Changing an antibody Fv against a YkgJ family cysteine cluster protein

The target, a YkgJ family cysteine cluster protein from Desulfobacteraceae: MNMRSDIPWQMAEDWNQVLLSFKAVENKGKDKLTELFCIAKKIQKNYEIISEPMESLCACTCVNCEDICCMRATIWFDFKDLLYIYFATGKFPESQIKKITLKNQIKTCGCLTQKGCILSRTERPFVCTWYLCPTQKEYLKQYYPERLLAFEQTLLTIKGLRNQIEEEFICISF

The starting Fv: VH: QVQLVQSGAEVKKPGSSVKVSCKASGGDFLYYSYSWVRQAPGQGLEWMGGIFLLDGETNYAQKFQGRVTITADESTSTAYMELSSLRSEDTAVYYCARGYGSKGYLEFWGQGTLVTVSS VL: DIQMTQSPSSLSASVGDRVTITCRASQSLLFYLNWYQQKPGKAPKLLIYAADSLQSGVPSRFSGSGSGTDFTLTISSLQPEDFATYYCQQSNVDSSTFGQGTKVEIK

Predicted complex (target, then binder):
Amino acid sequence: MNMRSDIPWQMAEDWNQVLLSFKAVENKGKDKLTELFCIAKKIQKNYEIISEPMESLCACTCVNCEDICCMRATIWFDFKDLLYIYFATGKFPESQIKKITLKNQIKTCGCLTQKGCILSRTERPFVCTWYLCPTQKEYLKQYYPERLLAFEQTLLTIKGLRNQIEEEFICISF
Amino acid sequence: QVQLVQSGAEVKKPGSSVKVSCKASGGDFLYYSYSWVRQAPGQGLEWMGGIFLLDGETNYAQKFQGRVTITADESTSTAYMELSSLRSEDTAVYYCARGYGSKGYLEFWGQGTLVTVSS
Amino acid sequence: DIQMTQSPSSLSASVGDRVTITCRASQSLLFYLNWYQQKPGKAPKLLIYAADSLQSGVPSRFSGSGSGTDFTLTISSLQPEDFATYYCQQSNVDSSTFGQGTKVEIK
């Protein structure tokens, strides 16, 4: 997976547009927001389904890993992540606001601690759950092939819902 | 850590105006909304209005429309609330509070400013 | 402006009790409903935002539920430090309204 250093939400101007676009959609009235809320909650429930299996996988594969993915990549919330998190929780991720204010000073994920990620599984960028390293893929194929299939099916559902929430947001914007 | 520090207590006469300041530190000023909430002695919380700093849009509770003006100075990271035509029922503690984006939930609060209006 | 009604206006409970406070809005809020705790002489403290999301640093015994017009704050096992006044707040884009408050007294 190629992690991009030019993620479009790095600049203040990009954030200004994001904030103003969300405000504009919210100003269209609460009755038009119902579907956005419903889709966001469906995404959240699907993340809850895979949360324990994913944490178990990470406990078996990542705890002793010497080349932790979060330390090697710039991880950002994309627009679909922001739609999900905002309409499910009512706020934007503080880590993303801090990245903008610190202007590219952060080169690795700022959410990782000695005890793992500070974000709950349901509040992480999609890529943090979708990406399986070769070690994790081999582990699942060898020991838990049915779990791998279920995991992939749930991620496809989330991917579809992510497209749905973006389409709905765009429809309300025009 | 975000801190909101308000100006000190004031004693005012009926018919005058008061302007309370709220200086923000420890974070960005521009990307947040700032609300003013008052609490009369022994009473509940009353939202007066707020400002979203990115576009400067202000919103006021209907009760205060025409008497309250909320402004901000980005260069000093300070929000202001001015209440005119003061009456004795305006005696209250006035709080400023910060929220995310255009949302009105109030995560960080100032210490409060007591404004006493006495005849 | 949207009107907010809390129930009850006050209650007394023992340590360990389950406490429920309700909030009703005059029109649908979706998830734009927040809960605050206030102790005497102090500024309010955010507990729950977006109807059911727990603010960082708030104990897990606090929970929020509801949508539309009817919302509930629950304290699953009341502790001595939970003695306070609780407020709901609708956080619409262009206006906000607090409920009148619920005073929780510990017997």

The site is mostly helical. The heavy chain covers target N16, L19, L20 and K23 and reaches over to K91 and E94, while the light chain meets target K30, L33, F37, K41 and T89. Both chains touch target E26. Numbering runs sequentially along each chain, without an antibody scheme. Nothing here has been assayed, so all structures and effects on binding are a model's predictions.

The first mutant is light-chain D52K, in CDR-L2, where the aspartate forms a salt bridge with target K41. The predicted affinity declines. The complex cannot be placed reliably, but the likely problem is that an attractive pair becomes two positive charges.

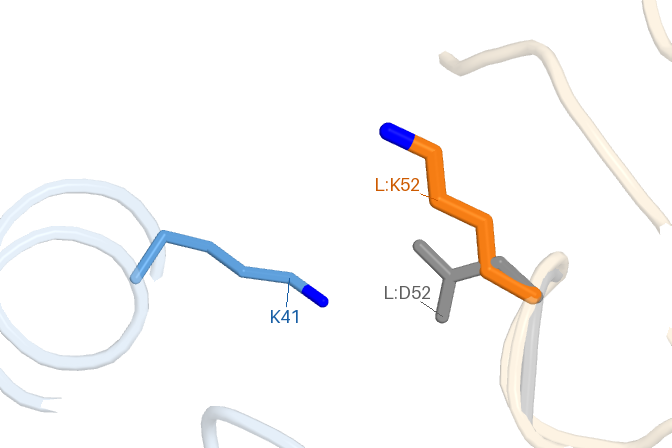
Light-chain D52K near target K41, with the old side chain in gray, the new one in orange and target residues in blue. Dashes in these pictures mark polar contacts in a single prediction; a bond that most other predictions lack is treated as absent in the text.

Heavy-chain F52R replaces a CDR-H2 ring that rests against target K23. The predicted effect on binding is strongly negative. There is no trustworthy structure to inspect, though arginine plausibly gives up packing along the lysine's hydrocarbon stem and repels its tip.

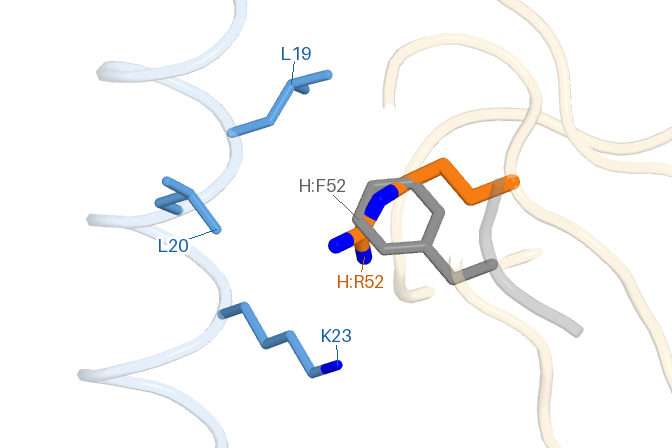
Heavy-chain F52R with target L19, L20 and K23.

Next is heavy-chain Y31D/F52L/D55R. Y31 hydrogen-bonds to target N16 and touches L19, F52 lies against K23, and D55 touches L20 and pairs with K23. Basically, the trio pushes predicted binding far downward. The binding geometry is uncertain. Losing two rings and reversing a charge beside K23 could all hurt, and I can't separate them.

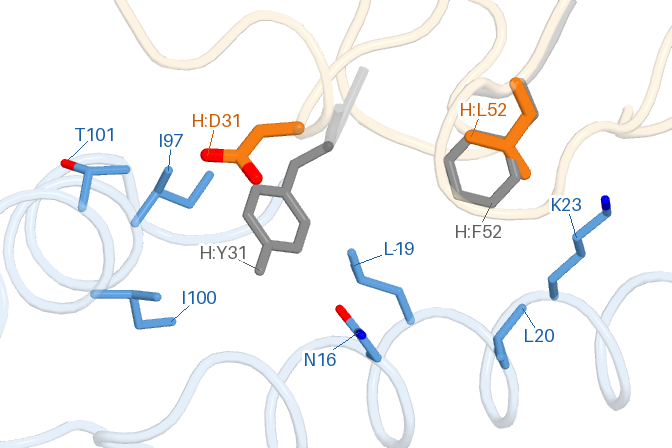
Heavy-chain Y31D and F52L, with target residues including N16, L19, L20 and K23.

Heavy-chain E107G removes a CDR-H3 glutamate that sits near another acid, target E94. The modelled interface binds about the same. Glycine makes no lasting contact, and heavy-chain Y100 loses its hydrogen bond to E94, which may offset any relief from repulsion.

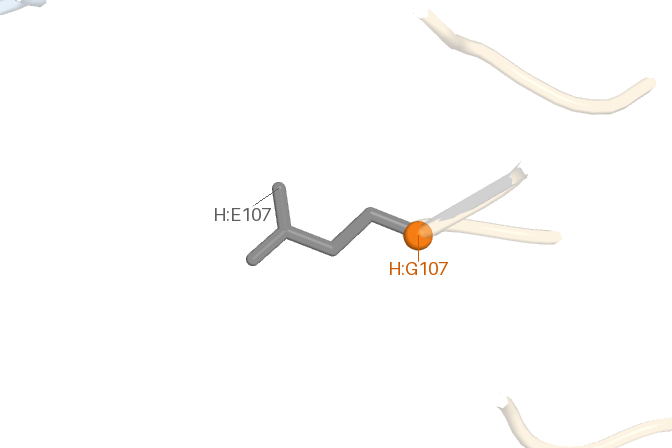
Heavy-chain E107G, with no target residue close enough to draw.

Heavy-chain G101F adds a side chain to CDR-H3 where glycine has no stable contact with the target. This mutant is predicted to bind more strongly and becomes the current lead. The ring nestles against target F22, K23, Y86 and F92, and heavy-chain Y100 now touches F92 too. Filling this aromatic hollow apparently outweighs losing the Y100 hydrogen bond to target E94 and the contact of heavy-chain S102 with K23.

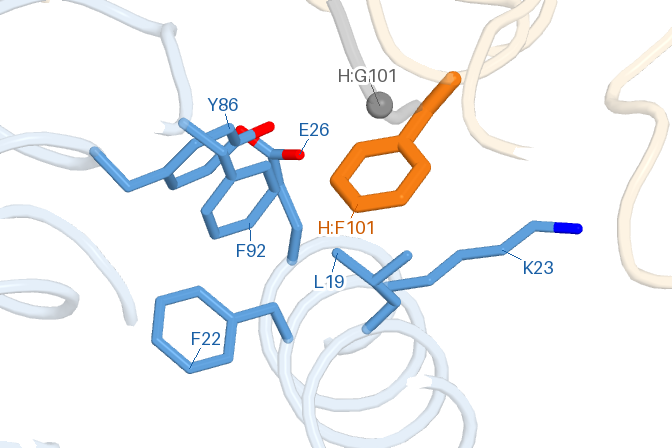
Heavy-chain G101F among target L19, F22, K23, E26, Y86 and F92.

Light-chain Y32R changes a CDR-L1 tyrosine that hydrogen-bonds to target E26 and lies against K30, L33 and F37. The computed affinity improves, so R32 joins F101 in the current lead. Arginine keeps the F37 contact, forms a salt bridge with E26 and hydrogen-bonds to the target's Y86 backbone. A long, positive hydrogen-bond donor seems well suited to those oxygens. Light-chain Y49, the A50 backbone and S53 also gain hydrogen bonds to target E123, K41 and Q44, respectively.

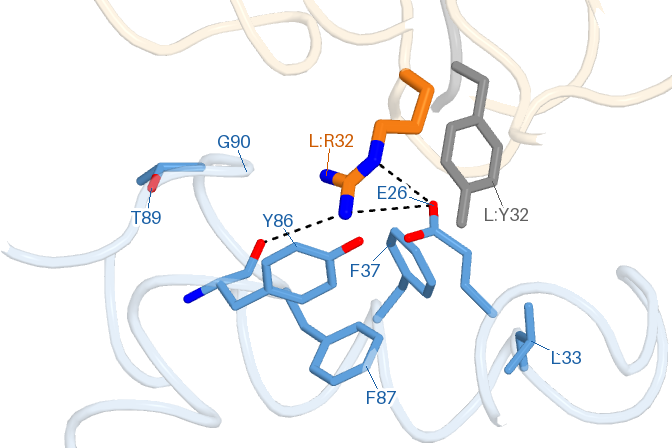
Light-chain Y32R with target residues including E26, F37 and Y86.

Heavy-chain D55F/Y105S comes together with light-chain R32Y. D55 contacts target L20 and K23, Y105 leans on K91, and R32 engages E26, F37 and Y86. The predicted effect on binding is negative. F55 lies on target L19 and L20, but heavy-chain L54 loses both, and heavy-chain F52 leaves K23. S105 has no steady partner, and Y32 keeps F37 and a hydrogen bond to E26. Giving up the D55 and R32 salt bridges probably contributes, though no single change can take the blame.

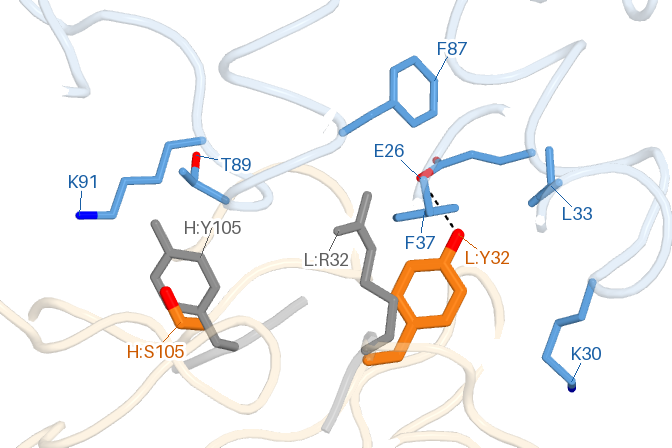
Light-chain R32Y and heavy-chain Y105S, with target residues including E26, F37 and K91.

Heavy-chain E57T changes the other CDR-H2 acid paired with target K23. Basically, predicted binding goes nowhere, and the current lead stays. Threonine hydrogen-bonds to K23, which may be enough while heavy-chain D55 supplies a negative charge.

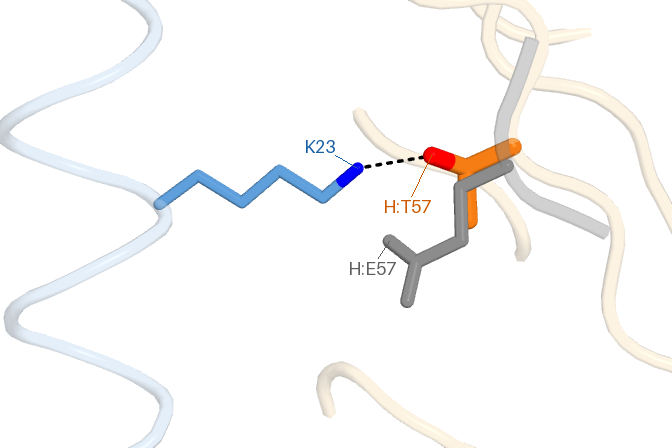
Heavy-chain E57T beside target K23.

Now take light-chain L30Y/F31N/S53N. L30 sits against target K30, L33, T34 and F37, F31 touches F37 and K41, and S53 hydrogen-bonds to Q44. The modelled interface binds better, and all three changes enter the current lead. Y30 hydrogen-bonds to the backbone of target K30 and L33 while still covering L33, T34 and F37. N31 keeps F37 and bonds to the backbone of F87 and A88, and N53 keeps Q44 and adds the A88 backbone. Light-chain A50 loses its bond to K41, and light-chain V93 its contact with E26. Satisfying the target's exposed backbone is a plausible reason for the gain, but the credit belongs to the set.

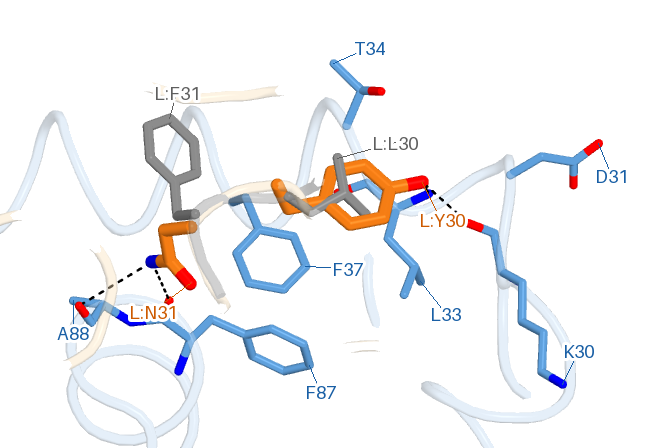
Light-chain L30Y and F31N, with target residues including K30, L33, F37, F87 and A88.

Light-chain N92D is in CDR-L3, where the asparagine has no persistent target contact in the current lead. The mutant is expected to bind about as strongly as the lead. Aspartate forms a salt bridge with target K30, and heavy-chain Y32 settles against E94. Perhaps the new ion pair barely repays the water it displaces.

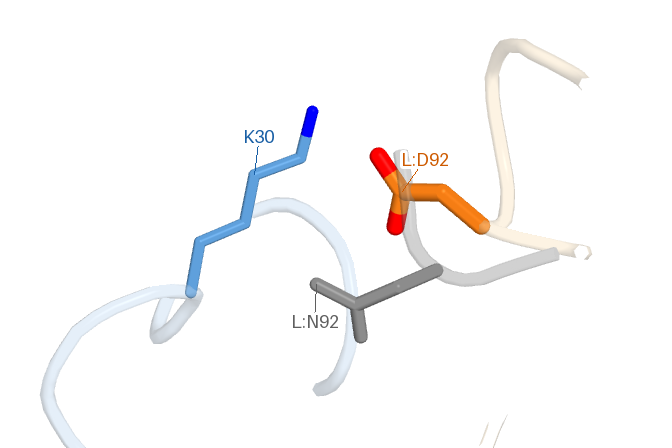
Heavy and light chains aside, the view shows light-chain N92D beside target K30.

Heavy-chain E57T comes up again on the updated lead, where E57 still pairs with target K23. The predicted affinity holds steady. Threonine again makes a hydrogen bond to K23, supporting the idea that this position needs no charge.

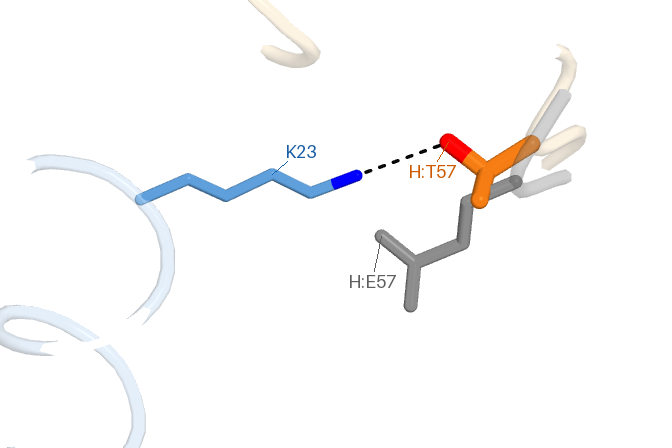
Heavy-chain E57T and target K23.

Heavy-chain Y32I/L54W is combined with light-chain Y30L. Y32 only grazes target E94 and I97, L54 fits against N16, L19 and L20, and Y30 engages K30, L33, T34 and F37. The computed effect on binding is strongly negative, and no dependable arrangement emerges. Earlier leads accommodate leucine at light-chain 30, so I suspect the heavy-chain changes, perhaps a tryptophan too bulky for its spot, but that is a guess.

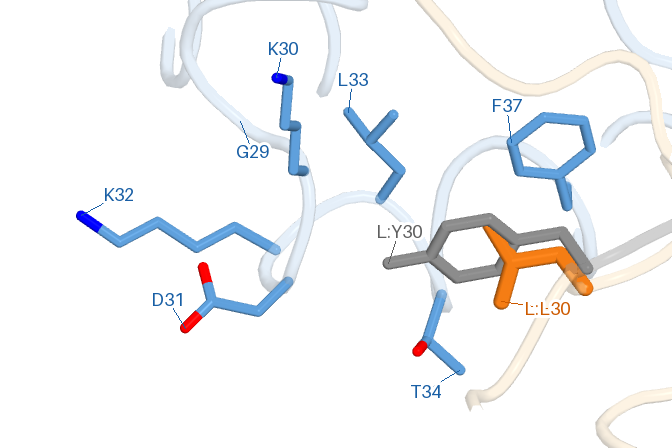
Light-chain Y30L with target residues including K30, L33, T34 and F37.

Light-chain Y49H changes a framework residue that touches target T89 and K91 and hydrogen-bonds to K91 and E123. Basically, predicted binding stays put. Histidine keeps only T89, which light-chain N53 now touches as well. The tyrosine's hydrogen bonds seem to add little overall.

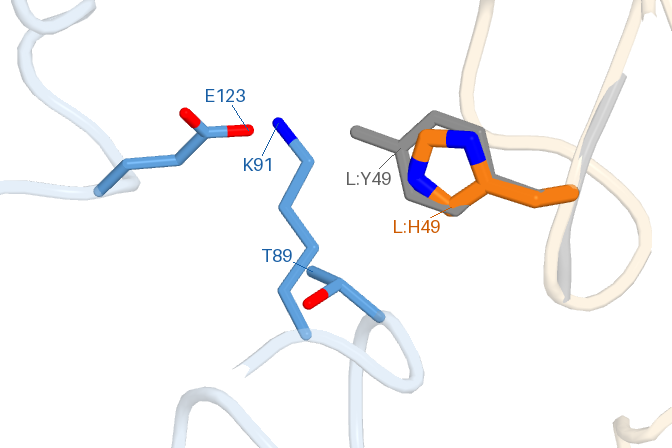
Light-chain Y49H with target T89, K91 and E123.

Heavy-chain D28E/Y32T comes with light-chain D52E. D28 rests on target I97, Y32 brushes E94 and I97, and D52 pairs with K41. The modelled interface binds worse. E28 hardly reaches I97 and T32 has no steady contact, while E52 keeps the salt bridge and heavy-chain F101 picks up target F22. These small shifts don't clearly explain the decline.

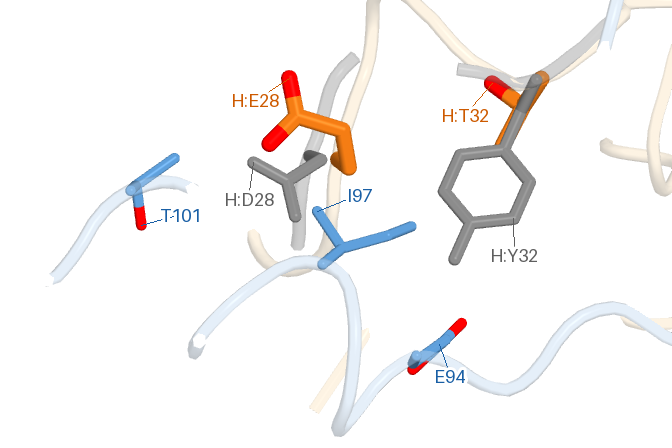
Heavy-chain D28E and Y32T with target E94, I97 and T101.

Light-chain Y30D removes the ring that covers target L33, T34 and F37 and bonds to the K30 and L33 backbone. The mutant is predicted to bind about as well as the current lead. Aspartate hydrogen-bonds to T34 and still touches F37. Elsewhere, heavy-chain D28 gains a hydrogen bond to target T101, and heavy-chain K103 comes near the like-charged K30. Evidently the tyrosine's backbone bonds are replaceable in this setting.

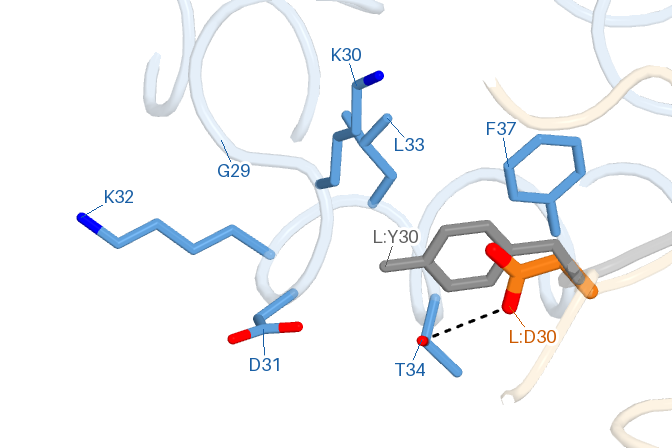
Light-chain Y30D with target residues including K30, L33, T34 and F37.

Heavy-chain D28T changes the CDR-H1 aspartate lying against target I97. The predicted affinity is essentially unchanged. Threonine touches both I97 and T101, suggesting that this spot can do without the charge.

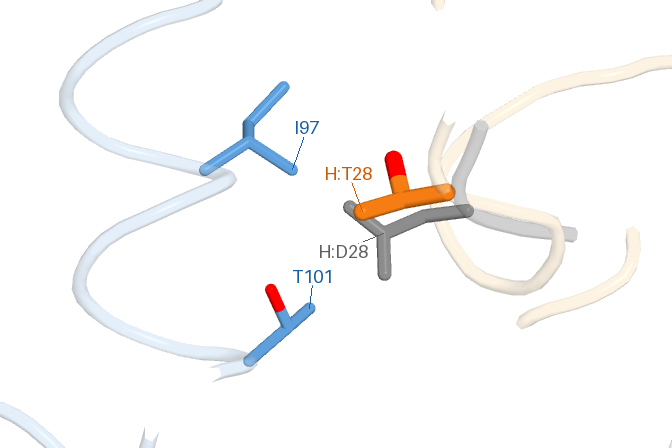
Heavy-chain D28T with target I97 and T101.

The best design overall carries heavy-chain G101F and light-chain L30Y/F31N/Y32R/S53N. It is predicted to bind far better than the starting Fv, with a confidently modelled interface.

Its sequence: VH: QVQLVQSGAEVKKPGSSVKVSCKASGGDFLYYSYSWVRQAPGQGLEWMGGIFLLDGETNYAQKFQGRVTITADESTSTAYMELSSLRSEDTAVYYCARGYFSKGYLEFWGQGTLVTVSS VL: DIQMTQSPSSLSASVGDRVTITCRASQSLYNRLNWYQQKPGKAPKLLIYAADNLQSGVPSRFSGSGSGTDFTLTISSLQPEDFATYYCQQSNVDSSTFGQGTKVEIK

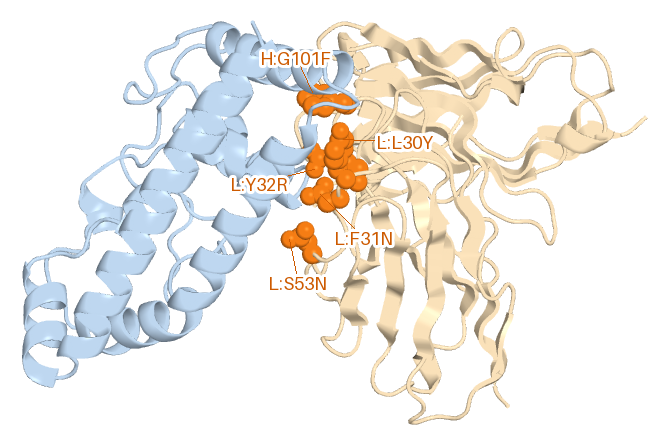
The whole final complex, with the target in pale blue, the binder in pale orange and side chains that differ from the start as orange spheres.

So what does this target want? The predictions favor an aromatic ring at heavy-chain 101, against target Y86 and F92, and arginine at light-chain 32, reaching target E26 and the Y86 backbone. Each helps as a single change. They also favor light-chain Y30, N31 and N53 as a group, offering hydrogen bonds to the target's backbone, although aspartate serves about as well at 30.

Keep phenylalanine at heavy-chain 52 against target K23, and aspartate at light-chain 52 facing target K41. Heavy-chain Y31, L54 and D55 cover the target helix from N16 to K23 and are sensible to retain, though they are only ever changed in combinations. There is more freedom at heavy-chain 28, 57 and 107 and light-chain 49 and 92, where the changes tried make little predicted difference. Above all, the predictions argue against putting positive charge opposite target K23 or K41, and against assuming that one more salt bridge means tighter binding.